Designing a minibinder against a DUF4468 domain-containing protein

The target is a DUF4468 domain-containing protein: MKRIMLLVLFMPLMGLSQIKTVPAPVKKNPIKKQLMDSVLFKGVNKLLIENDKSVNQNLFLLQTALVNRGYQVSINRKLFRISTKDSIIEGGRAAYVFNGQINANSIELSGKYNLKAVTSILGESDHIFKYDIEYSGAEKALSKKLFALLMEIANDIHGKKIYIDETRKKRGTIF

The starting binder is: SEEEFRRKIEEMIRSFRRRLNIKDLMTSKQKKDIARAIMRIKELADRHGFRDESRALADLLEELQ

Backbone model:
């Protein structure tokens, strides 16, 4: 049994609201592309993306977002974790990584960076200065710059985006 | 040996000096962490009588602010 769809289009009504032209598009995009669904606060060190995707779909989404931005990734498929290789910055004076925990219906994004120094004479490793990427410090602070990159990755992925301070177990107020 | 130990301190001084080139990108906490490490190494240099290295480390502390 086959049915032919009946298409009846009354363009005048729908076209009215859609044909209304935008104002002259000068300068910048009308909206900030980095839309978050919670209030940013000092000390945020994790971005939570909540969506309607399976764990495998979320793995693909995060992998794609990272690879499209030029990151090399390492994937643990048993634990559903993604890490980037070190990205060397500031002429080798600093390095950072992004990390993702993937779940059904969510992705947790975070990162770490370091200011390496040689300390082997003390019997310690050469890694003294490791920090979480977090929203803290002055405008030019490296942590804030790296946090902005983390936010850009989160905004490439569909879902509700929430600021988290994992250390103090705080969430940004949801709009 | 003492000479090898001194050479390692000089290597650490060079490493810290390279990091201070980006001190304006550091937070106050990061500056304090680096300052504390420099002070510990200066204490070692002072114990061994490495006066030139101790002075270089003091200069790094002053530059770090």
């Amino acid at each position: 049994m086959k049915r032919i769809m009946l298409l009846v289009l009354f363009m005048p009504l729908m076209g009215l609201s859609q044909i209304k032209t935008v104002p002259a598009p000068v300068k910048k995009n009308p909206i900030k592309k980095q839309l978050m669904d919670s209030v940013l606060f000092k000390g945020v060190n994790k971005l939570l993306i909540e969506n309607d995707k399976s764990v495998n779909q979320n793995l693909f989404l995060l992998q794609t977002a990272l690879v499209n931005r030029g990151y090399q990734v390492s994937i643990n498929r048993k634990l559903f974790r993604i890490s980037t290789k070190d990205s060397i910055i500031e002429g080798g004076r600093a390095a950072y990584v992004f990390n993702g925990q993937i779940n059904a219906n969510s992705i947790e994004l975070s990162g770490k960076y370091n200011l390496k120094a040689v300390t082997s004479i003390l019997g310690e490793s050469d890694h003294i200065f490791k920090y979480d990427i977090e929203y803290s410090g002055a405008e030019k602070a490296l942590s804030k710059k790296l946090f902005a990159l983390l936010m850009e990755i989160a905004n490439d992925i569909h879902g509700k985006k929430i600021y988290i301070d994992e250390t103090r177990k705080k969430r940004g107020t949801i709009f | 040996s003492e000479e090898e130990f001194r050479r390692k301190i000089e290597e650490m001084i060079r490493s810290f000096r390279r990091r201070l080139n980006i001190k304006d990108l550091m937070t106050s906490k990061q500056k304090k962490d680096i300052a504390r490490a420099i002070m510990r190494i200066k204490e070692l240099a002072d114990r061994h009588g490495f006066r030139d290295e101790s002075r270089a480390l003091a200069d790094l502390l002053e530059e770090l602010q």

All structures and binding effects here are predictions, not measurements, and may be mistaken.

1. I22Y puts a tyrosine in the binder's first helix, where Ile22 rests against the target's Arg93. The predicted call is that it greatly reduces binding. The variant cannot be placed reliably on the target, perhaps because the ring needs more room than isoleucine does. The starting binder remains the working design.

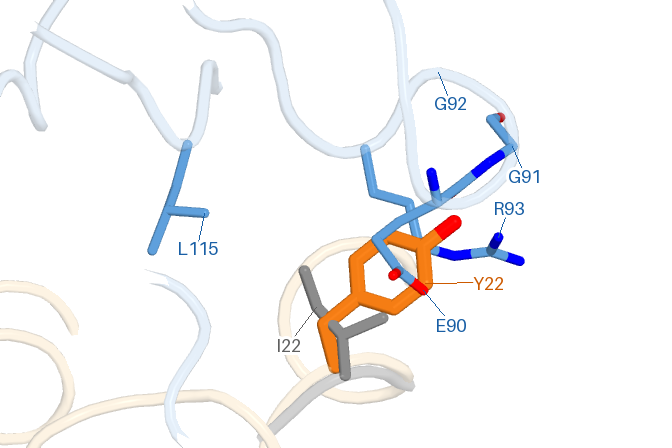
I22Y laid onto the earlier design's pose, with the old side chain in gray, the new one in orange and target residues, including Glu90 and Arg93, in blue. The close-ups each come from a single predicted structure, whose polar contacts are dashed; a bond that most other predictions lack is treated as absent in the text.

2. R19D reverses a charge in the first helix, where Arg19 lies against the target's Arg93 and Lys116 and hydrogen-bonds to their backbones. Evaluated for its effect on binding, the change is predicted to be strongly unfavorable. No dependable bound structure emerges. A short, negative side chain may be a poor match for backbone carbonyls and nearby nonpolar surface.

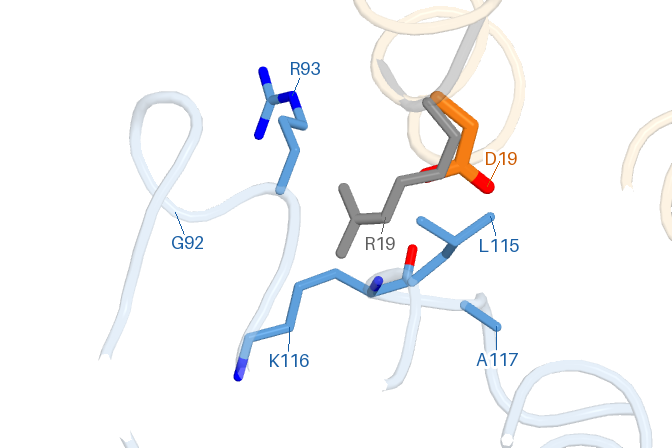
R19D beside target residues Arg93, Leu115 and Lys116.

3. L44I alters a second-helix leucine that only grazes the target's Leu122. If the binder takes on this change, its engagement is expected to be severely impaired. The docking becomes uncertain, and so faint an original contact does not explain the size of the loss.

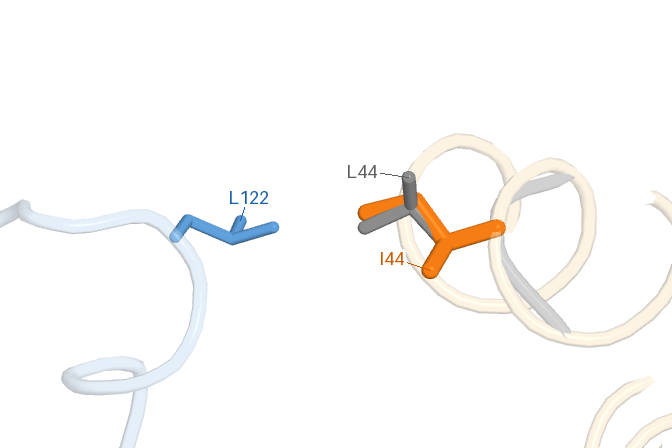
L44I overlaid on the earlier design's pose, near the target's Leu122.

4. I41H replaces Ile41, which sits in the second helix against the target's Leu122. Carrying it, the modelled complex appears less stable than the working design. Its geometry is unresolved, but a polar histidine is plausibly a poorer partner for leucine.

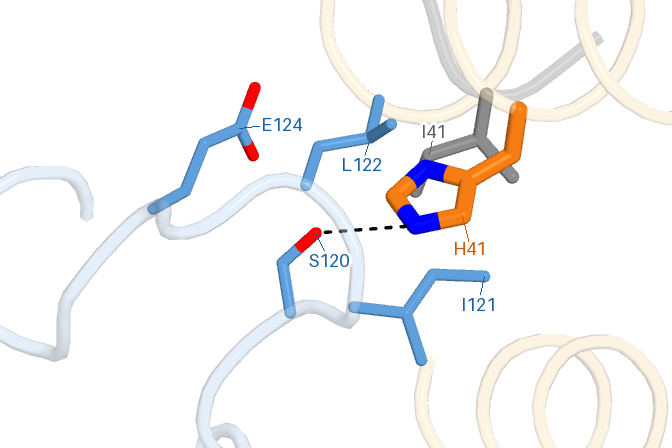
I41H with target residues Ile121, Leu122 and Glu124.

5. I34T puts threonine in the second helix, where Ile34 meets the target's Phe129. Judged against the working design, the predicted effect is a large reduction in binding. There is no trustworthy arrangement to inspect, though a smaller, more polar side chain would probably cover the aromatic ring less well.

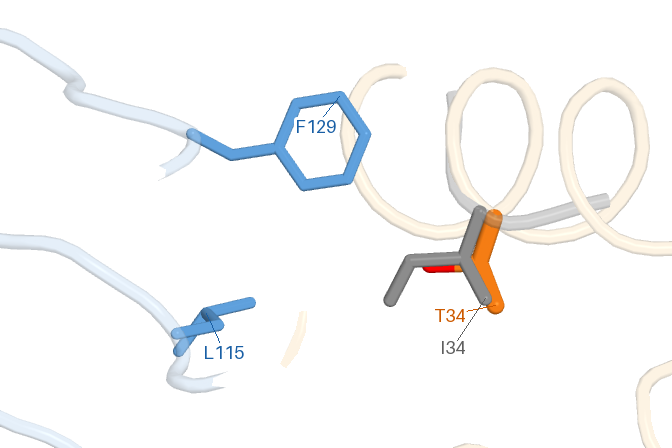
I34T with the target's Leu115 and Phe129.

6. K8L removes the charge from Lys8, a first-helix residue lying along the target's Ile121. The prediction is much weaker binding, with no clear placement on the target. Leucine seems a natural partner for isoleucine, so the contacts leave this result unexplained.

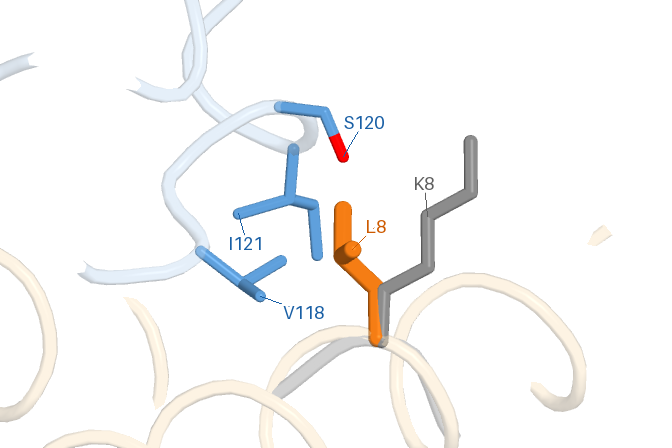
K8L overlaid on the earlier design's pose, with target residues Val118, Ser120 and Ile121.

7. I34V trims one carbon from the binder's Ile34, the neighbor of the target's Phe129. The computed verdict on binding is strongly unfavorable, and the bound structure is again uncertain. Since valine is nonpolar and fares as poorly as threonine, this position may need isoleucine's full reach.

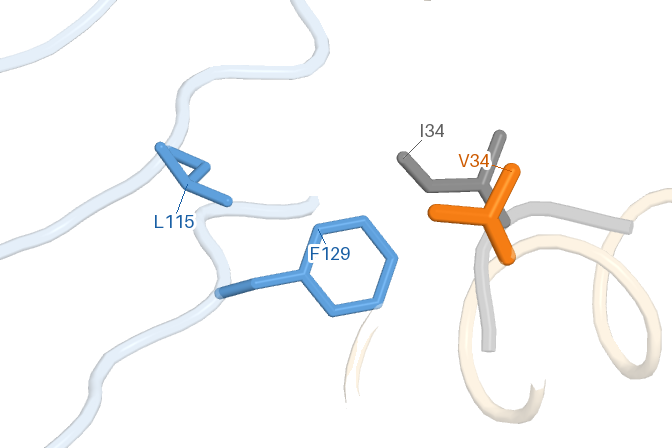
I34V with the target's Leu115 and Phe129.

8. K29L changes a second-helix lysine that just brushes the target's Tyr131. With leucine here, engagement is expected to be badly impaired. The model settles on no convincing complex. Lysine's charge or its comfort in water may matter, since the contact itself is too slight to account for the drop.

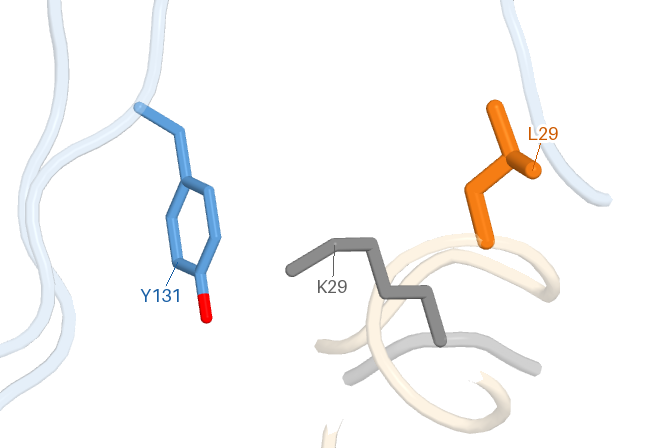
K29L beside the target's Tyr131.

9. F16Y adds a hydroxyl to Phe16, which reaches from the first helix to the target's Phe129. The predicted complex appears far less stable than the working design. New contacts cannot be read with confidence, but the hydroxyl may be crowded or buried without a partner.

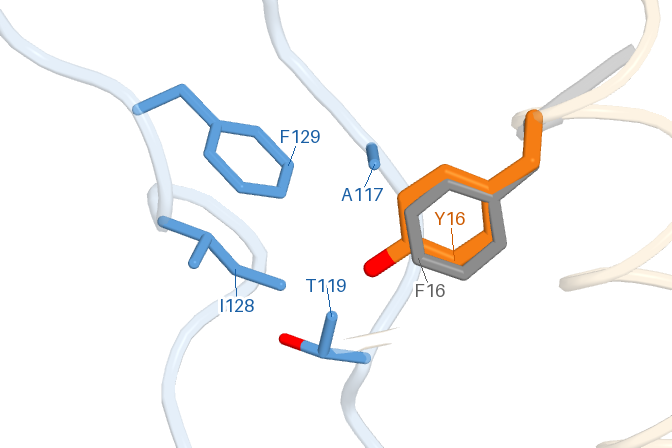
F16Y overlaid on the earlier design's pose, among target residues Ala117, Thr119 and Phe129.

10. R40Y replaces the second helix's Arg40, which forms a salt bridge with the target's Glu124. The computed effect on binding is a reduction, and the binder's position is left in doubt. Tyrosine has neither arginine's charge nor its flexibility, and either loss could contribute.

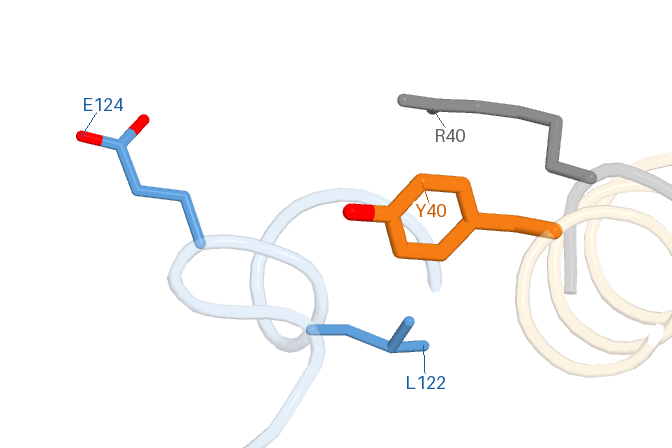
R40Y with the target's Leu122 and Glu124.

11. K29M swaps the binder's Lys29, in light contact with the target's Tyr131, for an uncharged side chain of similar shape. The predicted call is sharply reduced binding, without a reliable docked structure. Taken with K29L, this suggests that charge or polarity counts for more than shape here. The working design is still the starting sequence.

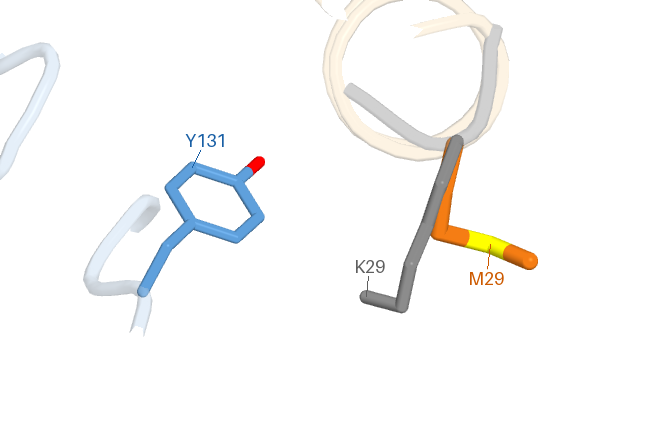
K29M overlaid on the earlier design's pose, beside the target's Tyr131.

12. Q30E turns an amide into a carboxylate in the second helix, where Gln30 hydrogen-bonds to the target's Tyr113 and touches its Leu115 and Tyr131. Evaluated for binding, the change is predicted to be favorable. Glu30 keeps all these contacts and also presses against Tyr113. The likely reason is that a carboxylate accepts tyrosine's hydrogen bond more strongly while filling nearly the same space. Q30E joins the working design.

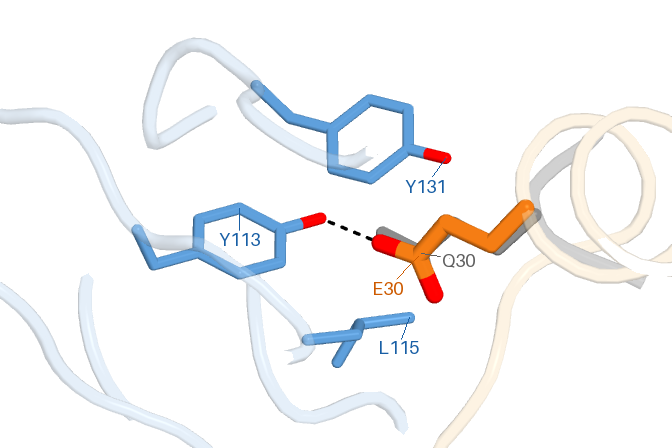
Q30E with target residues Tyr113, Leu115 and Tyr131.

13. M12F brings an aromatic ring to the first helix, where Met12 lies across the target's Val118, Thr119 and Ile121. If the binder takes it on, modelled engagement falls far below that of the working design. No well-defined complex results. A rigid ring may not fit where flexible methionine can adapt.

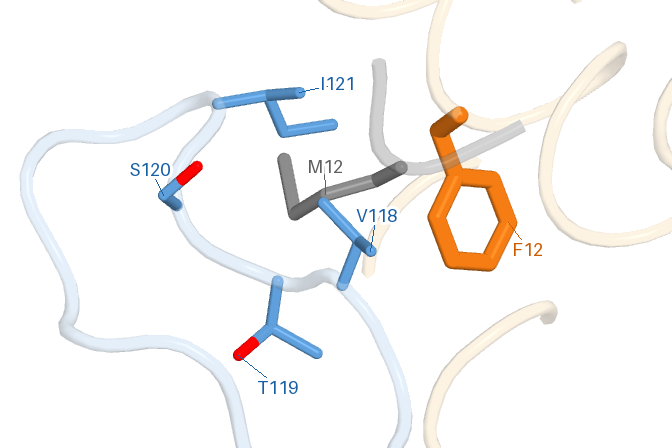
M12F with target residues Val118 through Ile121.

14. M12A cuts the same methionine, with its contacts to the target's Val118, Thr119 and Ile121, down to a methyl group. Carrying it, the computed complex appears more stable than the working design. Ala12 hardly reaches Val118, but other binder residues gain contacts: Arg19 hydrogen-bonds to the backbone of the target's Gly92, Lys29 settles against its Tyr131, and Ile41 meets its Ile121. Removing bulk may let both helices seat better, which would also fit the phenylalanine result. M12A is carried forward.

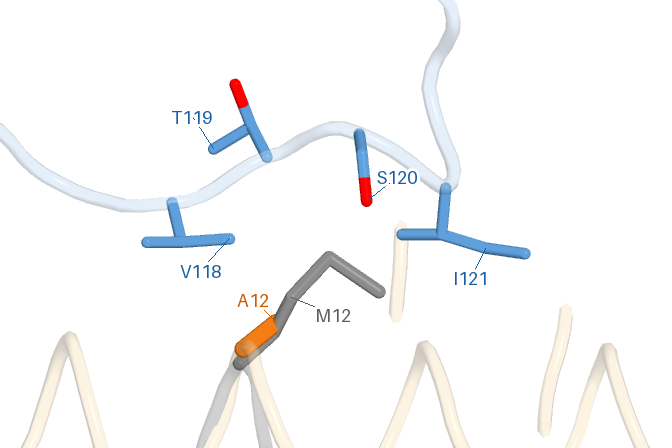
M12A with target residues Val118 through Ile121.

15. R19L replaces the binder's Arg19, which now hydrogen-bonds to the target backbone at Gly92, Leu115 and Lys116 and lies against Arg93, Lys116 and Ala117. Against the working design, the predicted effect on binding is a large improvement. Leu19 nestles against the target's Leu115, and the binder's Ser15 gains contact with the target's Ala117. Arginine's hydrogen bonds may not have repaid the cost of holding a positive charge near Arg93 and Lys116, whereas leucine offers nonpolar contact without that cost. R19L is kept.

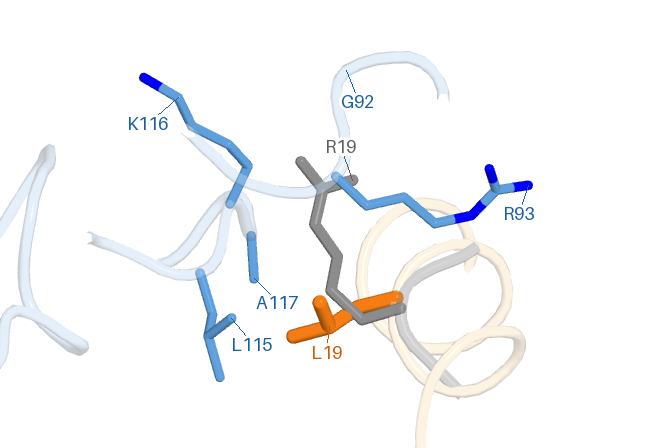
R19L with target residues Gly92, Arg93, Leu115, Lys116 and Ala117.

16. L19A shortens the binder's new Leu19, which touches the target's Leu115. The predicted call is reduced binding. Ala19 loses that contact and only skims the target's Lys116, suggesting that leucine contributes through its nonpolar reach as well as its lack of charge. Leu19 stays.

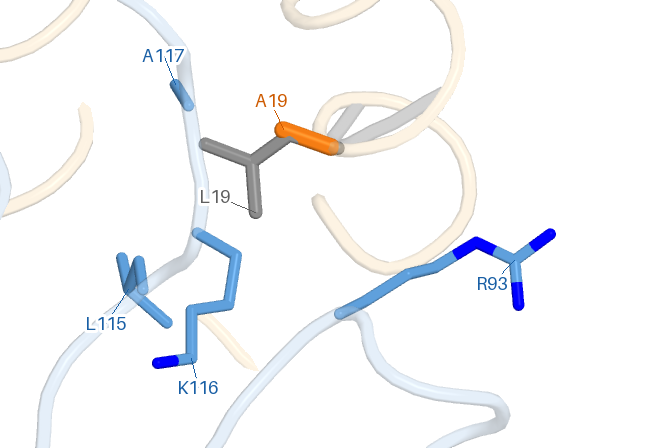
L19A with target residues Arg93, Leu115, Lys116 and Ala117.

The best design overall carries M12A/R19L/Q30E. It has a confidently modelled interface and is predicted to bind far better than the start.

Its sequence is: SEEEFRRKIEEAIRSFRRLLNIKDLMTSKEKKDIARAIMRIKELADRHGFRDESRALADLLEELQ

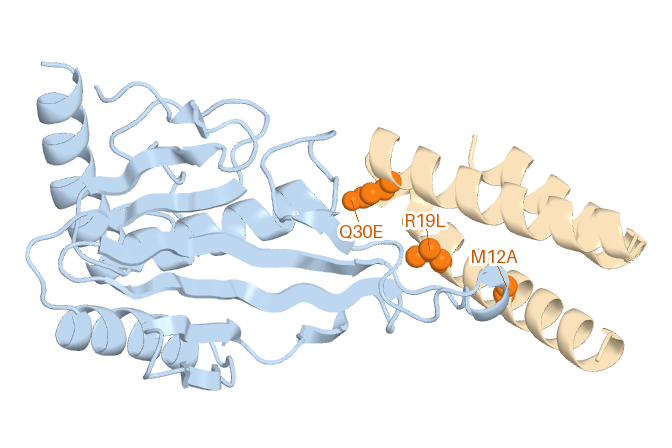
The final complex, with the target in pale blue, the binder in pale orange and the side chains of M12A/R19L/Q30E as orange spheres.

For this target, the predictions favor a closely fitted nonpolar face. The binder's Phe16, Ile34 and Ala37 gather around the target's Phe129, while its Phe5, Ile9 and Ile41 meet the target's Ile121, and its Ile22 lies against the target's Glu90 and Arg93. Among the side chains tried, binder position 19 does best with a leucine that reaches the target's Leu115, position 12 with a small alanine, and position 30 with a glutamate that hydrogen-bonds to the target's Tyr113.

The predictions argue against charge at binder position 19, aromatic bulk at 12 or 22, a shorter side chain at 34, and added polarity at 16 or 41. They also favor keeping Lys8, Lys29, Arg40 and Leu44 over the replacements tried, even though contacts do not fully explain why: Arg40, for instance, ends up against the target's Leu122 without its original salt bridge.